# Shaping a minibinder against fluoroacetyl-CoA thioesterase

The surface covered by this binder consisted of an exposed β-strand, a neighboring helix and nearby loops on fluoroacetyl-CoA thioesterase from Pseudomonadota. The 70-residue minibinder paired its first strand with the target's strand, while its second strand and its helix contributed side chains. All structures and binding outcomes described here were predicted by computer, not measured.

Target sequence: MNFSTLEAGIAATERHLIVDKQRTISFLGEDLRIYATPRLVNDIEQTCLDYLLTFLDEGENTVGAAVDIRHVGATLLGMSVSIVATVTRVEGRSVTFNVEVRDDVELVATAAHTRVVVNVAKLRSRVQAKAEAAAAGEVEDGVLSPSQFAASR

Starting binder sequence: NNKGKLIIEFQIIYWLDENGNFVVFLKITIIYDGIETIYEFTFTFSKEEDAEKVIEKLKKKAQEIFKLLQ

Each round made one or more mutations in the best design so far and was judged against it.

## The paired strand and its flanks

Round 1 made Y14L in the binder's first strand, where Tyr14 formed a backbone hydrogen bond with target Ala12. Per the model, the mutation probably did not alter affinity, and it was not kept. Leu14 rested against target Ile10, as did binder Phe22, and binder Glu9 gained a salt bridge to target Arg15. These contacts may have offset the loss of the bond to Ala12.

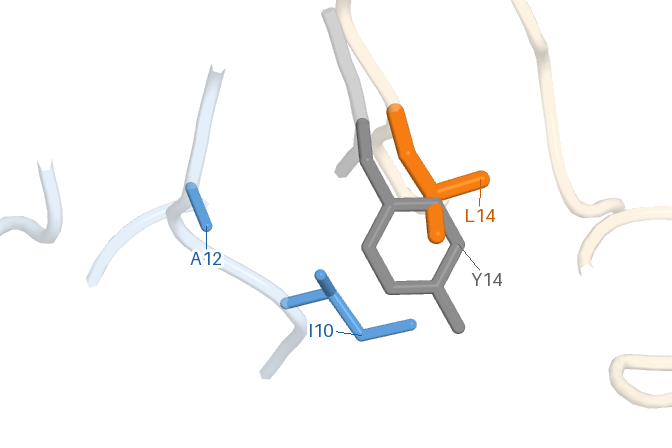
Y14L near target Ile10 and Ala12, with the old side chain in gray, the new one in orange and target residues in blue. Throughout, dashed lines are the polar contacts of just the one model drawn; the text follows the consensus of the predictions, so the two can differ.

Round 2 combined F10Q, Q11I and K59N. Binder Phe10 lay against target His16 and paired with its backbone, Gln11 hydrogen-bonded to target Thr13, Arg15 and Thr47, and Lys59, on the helix, formed a salt bridge with target Glu14. Our model estimated that the combination diminished binding, and it was dropped. The variant could not be placed reliably on the target, so lost packing, hydrogen bonding and charge pairing all remained possible causes.

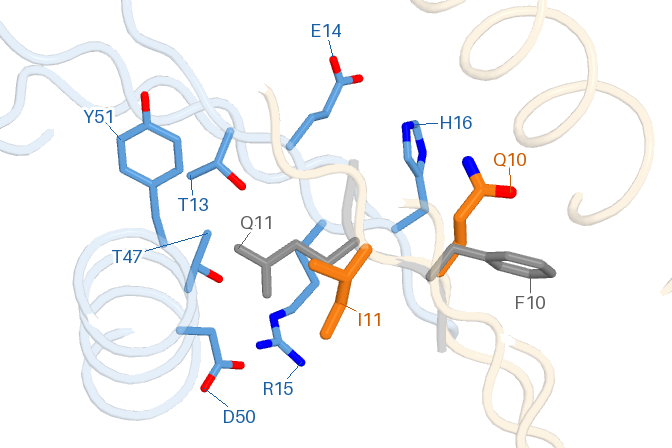
Q11I and F10Q among target residues including Thr13, Arg15, His16 and Thr47.

Round 3 paired F10Y, beside target His16, with F66A in the binder's helix, where Phe66 covered target His16, Leu17, Ile18 and Ser80. This form was predicted to perform worse than the best design so far and was set aside. Its binding geometry was uncertain. Alanine may have been too small to cover that patch, although the added hydroxyl at position 10 could also have contributed.

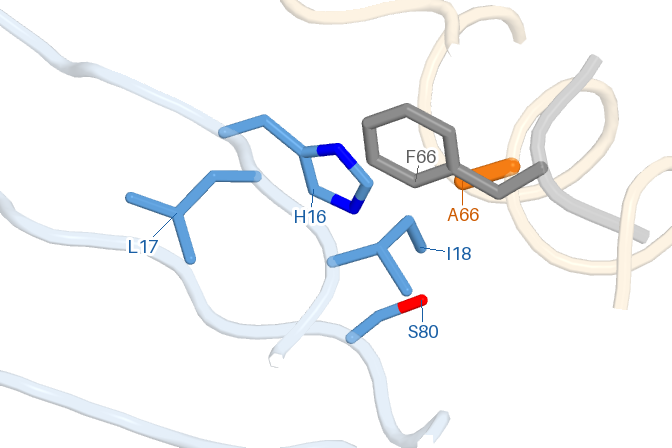
F66A beside target His16, Leu17, Ile18 and Ser80.

Round 4 introduced I7V and E9S early in the first strand. Ile7 grazed target Asp20, while Glu9 lay against target Leu17 and formed a salt bridge with Arg23. Where these mutations were made, predicted affinity was preserved, and neither was retained. Val7 had no stable partner and Ser9 only brushed target His16, suggesting that the salt bridge was dispensable, as exposed ion pairs often are.

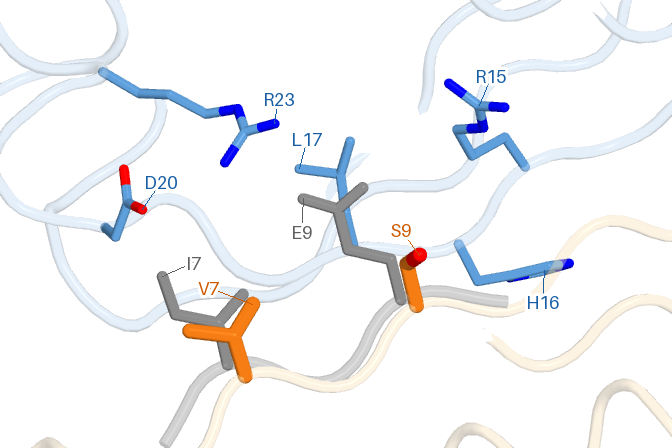
E9S and I7V near target His16, Leu17, Asp20 and Arg23.

Round 5 made L16Q at the strand's other end, where Leu16 lightly touched target Thr5 and Glu7. The computed verdict was probably no real difference, so leucine stayed. Gln16 just reached Thr5, and the position seemed too peripheral for a hydrophobic side chain to matter.

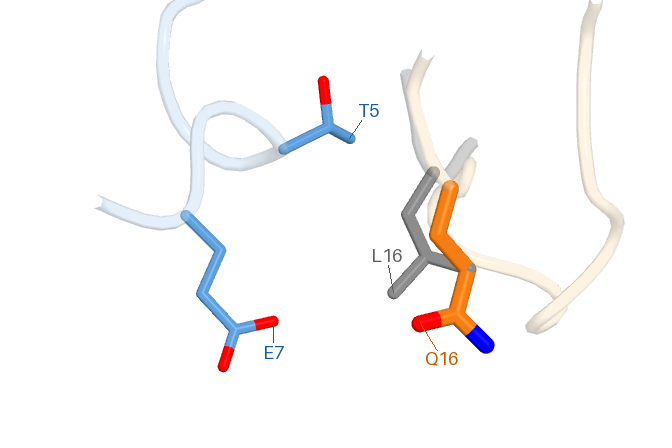
L16Q beside target Thr5 and Glu7.

## The middle of the paired strand

Round 6 combined F10N and I12K. Binder Phe10 paired with target His16, and the backbone of Ile12 hydrogen-bonded to target Thr13 and Glu14. Per the model, the pair probably lowered affinity greatly, and it was discarded. No dependable complex emerged. Replacing two hydrophobic, strand-favoring residues with polar ones may have unsettled the strand that presented those backbone groups.

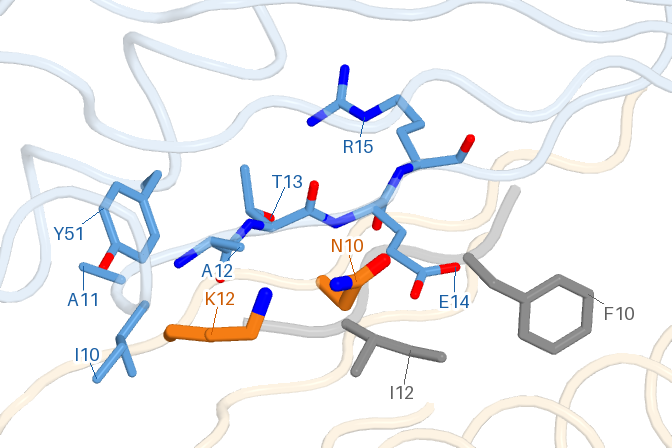
I12K and F10N laid onto the earlier design's pose, near target Ala12, Thr13, Glu14 and Arg15.

Round 7 made I12Q at the same pairing position, together with Q70E at the binder's C-terminus, where Gln70 hydrogen-bonded to the backbone of target Gly78. Our model estimated that binding diminished sharply, and both mutations were dropped. With no trustworthy structure, a weakened strand could not be distinguished from the effect of exchanging the terminal residue's amide for a negative charge.

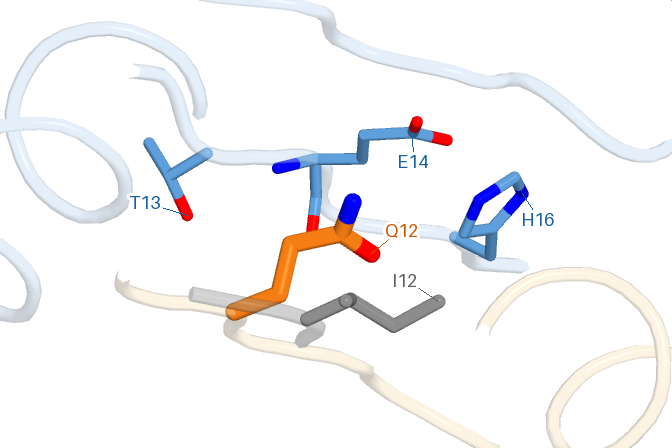
I12Q laid onto the earlier design's pose, beside target Thr13, Glu14 and His16.

Round 8 joined I12R, again opposite target Glu14, with W15L, which replaced a ring resting on target Phe55. This form was expected to bind less well than the best design so far and was not kept. Its placement was unresolved. Every polar replacement of Ile12 had accompanied a predicted loss, but none was tested alone, and here the smaller side chain at position 15 was also suspect.

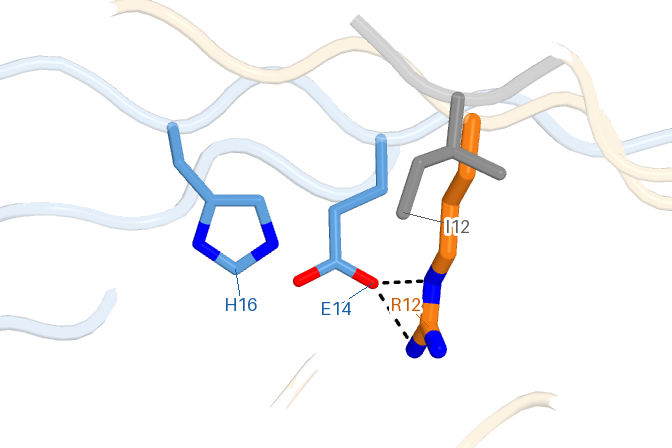
I12R beside target Glu14 and His16.

Round 9 made I13F, where binder Ile13 leaned on Tyr51 of the target's helix. With this mutation, modelled affinity climbed steeply, and the variant became the best design so far. Phe13 contacted target Asp50 as well as Tyr51, and binder Trp15 gained packing against target Thr54. The larger, flat ring probably filled the space between strand and helix more completely.

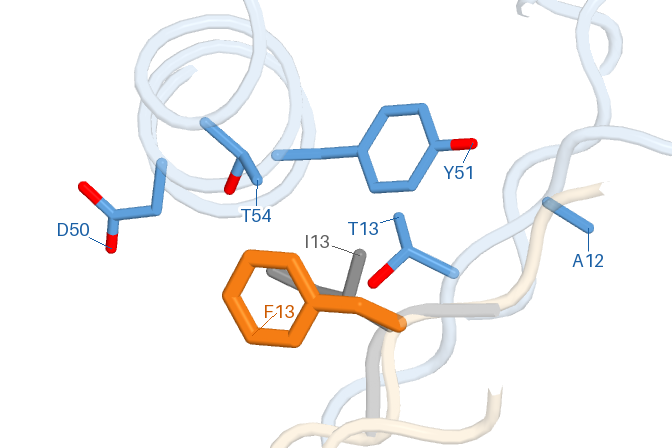
I13F facing target Asp50, Tyr51 and Thr54.

## The binder's helix and the ends of the strand

Round 10 combined L16K and F66L. Binder Leu16 skimmed target Thr5, Glu7 and Ile10, while Phe66 covered the patch around target Ile18. The model's reading was a probable gain in affinity, and both mutations were carried forward. The new residues kept the same partners, but binder Ala62 now met target His16, and Gln70 hydrogen-bonded to target Asp104. Leucine may have let the helix settle closer, and lysine may have complemented Glu7, but their contributions were not separated.

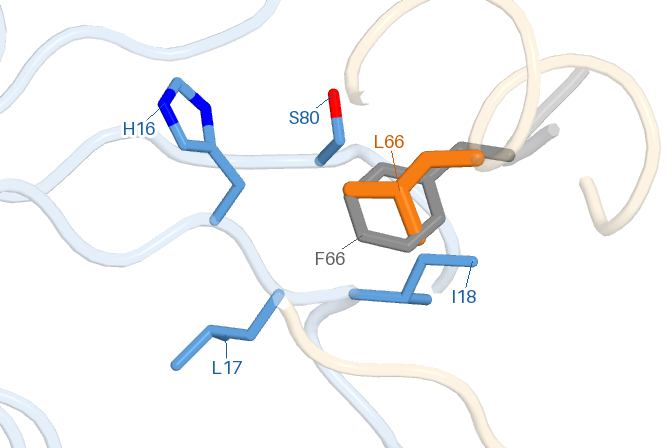
F66L against target His16, Leu17, Ile18 and Ser80.

Round 11 made Y14F. By then, binder Tyr14 lay against target Ile10 and used its backbone to hydrogen-bond with target Ala12 and Tyr51. Per the model, affinity probably did not change, and tyrosine stayed. Phe14 reproduced all these contacts, implying that the hydroxyl added little.

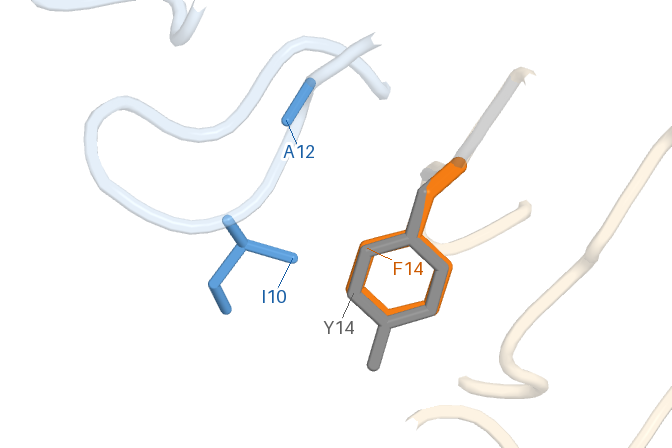
Y14F beside target Ile10 and Ala12.

Round 12 made E9R, reversing the charge of the residue that contacted target Leu17 and Arg23. Our model estimated that this greatly diminished binding, and it was rejected. Arg9 found no lasting contact and the binder shifted, losing the packing of Phe10 on target His16 and of Trp15 on target Thr54, along with a hydrogen bond from Glu18 to target Asn2. Because serine had been tolerated here, added bulk or repulsion from Arg23 was a likelier cause than the missing salt bridge.

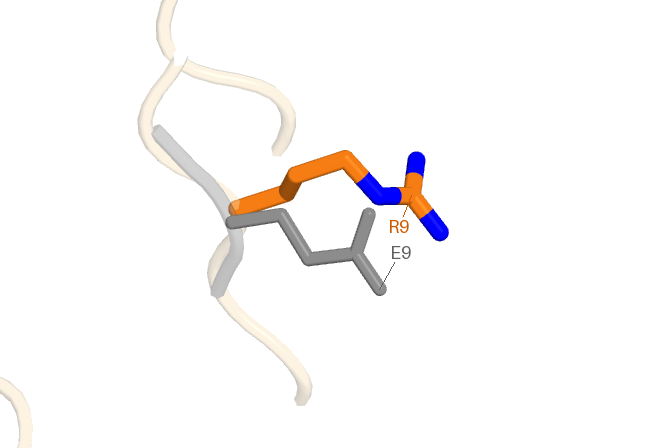
E9R with the old binder laid onto the new pose and no target residue close enough to be drawn.

## The second strand, helix and rim

Round 13 combined F25K in the second strand with E48Q and K59R in the helix. Phe25 had no consistent target contact, Glu48 grazed target Ile10, and Lys59 at this stage rested on target His16. This form was predicted to outperform the best design so far, and all three mutations were kept. Arg59 lay across target Glu14 and His16 and formed a salt bridge with Glu14, whereas Lys25 and Gln48 only brushed target Thr54 and Ile10, respectively. Binder Leu69 lost its packing on target Ile18. Arginine's reach offered a plausible explanation, though it was not tested alone.

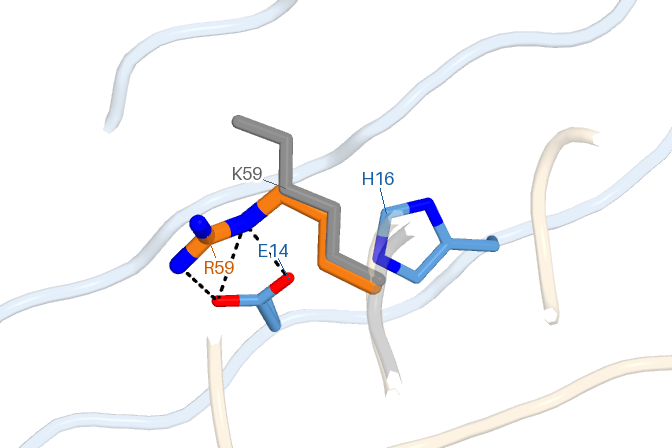
K59R beside target Glu14 and His16.

Round 14 paired F13M with K27R. Binder Phe13 covered target Asp50 and Tyr51, and Lys27, in the second strand, just reached Asp50. Where both mutations were made, computed affinity held steady, and neither was adopted. Met13 retained only Tyr51, and binder Gln11 lost its packing on target Arg15. However, Arg27 formed a salt bridge with Asp50 and binder Lys25 hydrogen-bonded to target Thr54, so polar gains may have balanced the reduced packing.

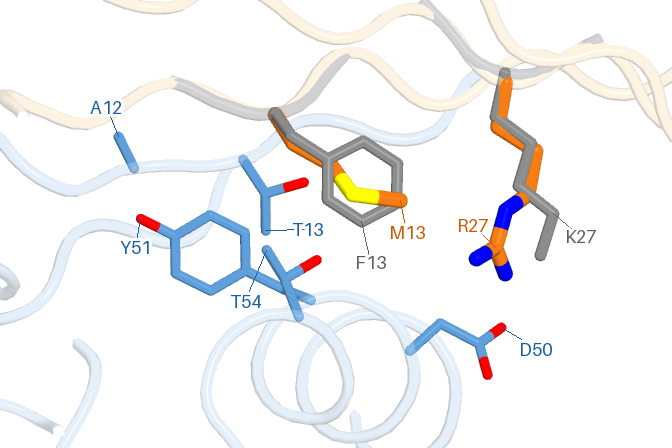
F13M and K27R near target Asp50, Tyr51 and Thr54.

Round 15 introduced Q11N, R59E and K67R. Binder Gln11 hydrogen-bonded to target Thr13, Arg15 and the backbone of Thr47, Arg59 paired with target Glu14, and Lys67 had no regular partner on the target. The prediction pointed to a large loss in affinity, and the set was discarded. No reliable arrangement was found. Asparagine may have been too short to maintain the hydrogen bonds, and Glu59 may have repelled Glu14.

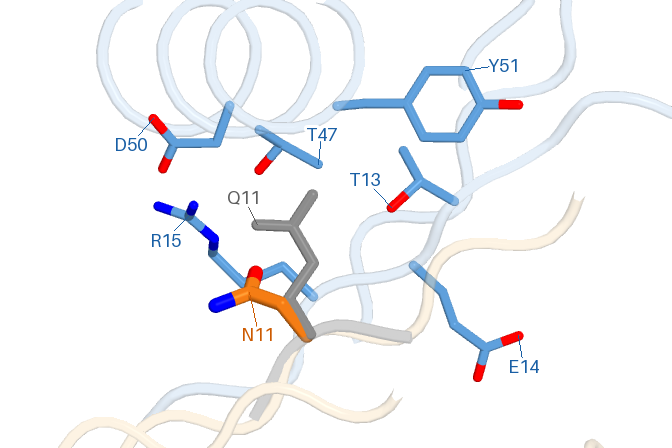
Q11N laid onto the earlier design's pose, near target Thr13, Arg15 and Thr47.

Round 16 made E18D in a binder loop, where Glu18 made glancing contact with target Thr5. Per the model, the mutation probably left affinity unchanged, and it was not carried forward. Asp18 hydrogen-bonded to target Ser4, but competition from water at the rim may have made that bond worth little.

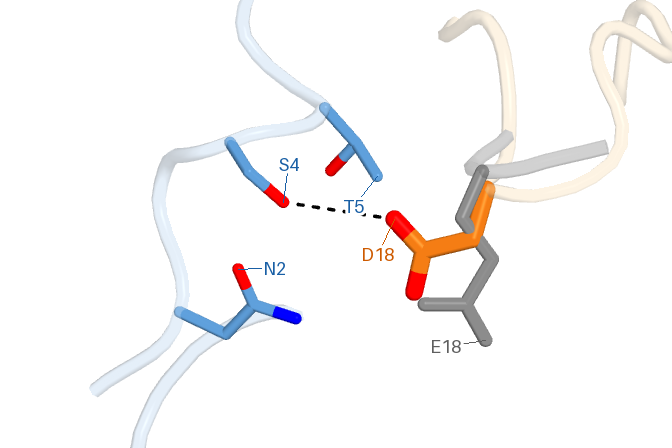
E18D near target Asn2, Ser4 and Thr5.

Round 17 combined Q48S and R59G in the helix. Gln48 skimmed target Ile10, while Arg59 engaged target Glu14 and His16. Our model estimated that binding fell sharply, and both mutations were dropped. The complex could not be modelled with confidence. Glycine removed the side chain that met Glu14 and also tends to destabilize helices, making it the likelier, though unproven, cause.

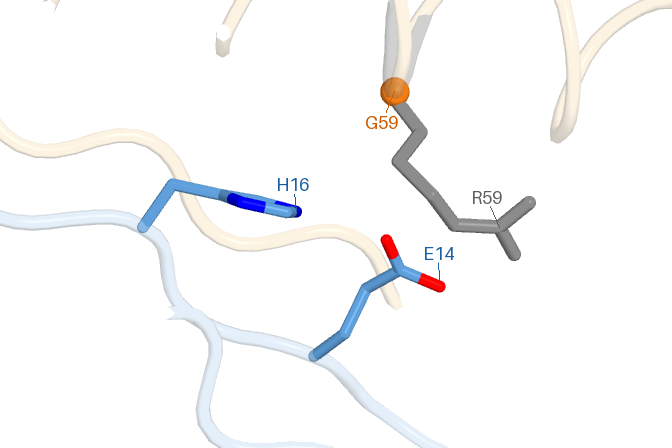
R59G laid onto the earlier design's pose, beside target Glu14 and His16.

## The whole interface

The best design overall came from round 13 and carried I13F, L16K, F25K, E48Q, K59R and F66L. It was predicted to bind far better than the starting design, and its interface was modelled with confidence.

Final binder sequence: NNKGKLIIEFQIFYWKDENGNFVVKLKITIIYDGIETIYEFTFTFSKQEDAEKVIEKLRKKAQEILKLLQ

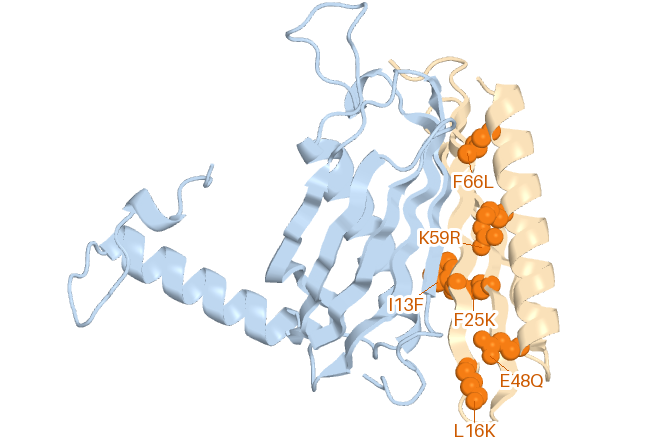
The final complex, with the target in pale blue, the binder in pale orange and side chains that differ from the start as orange spheres.

The predictions favored a binder strand whose positions 10, 12 and 14 paired with the backbone of target His16, Glu14 and Ala12 and bore hydrophobic or aromatic side chains. On the strand's other face, Gln11 supplied hydrogen bonds, while Phe13 and Trp15 covered the target's helix. Phenylalanine at position 13 gave the only predicted gain traced to a single mutation, although methionine accompanied by Arg27 matched it. On the binder's helix, the favored designs placed a long, positive side chain at position 59 beside target Glu14, and leucine at position 66 over the patch around target Ile18.

The predictions argued most directly against arginine at position 9, near target Arg23. Evidence from combined mutations also discouraged polar residues at positions 10 and 12, replacement of Gln11 or Trp15, loss of the positive charge at 59, and alanine at 66. Conservative changes at binder positions 7, 14 and 18 were tolerated but brought no predicted benefit.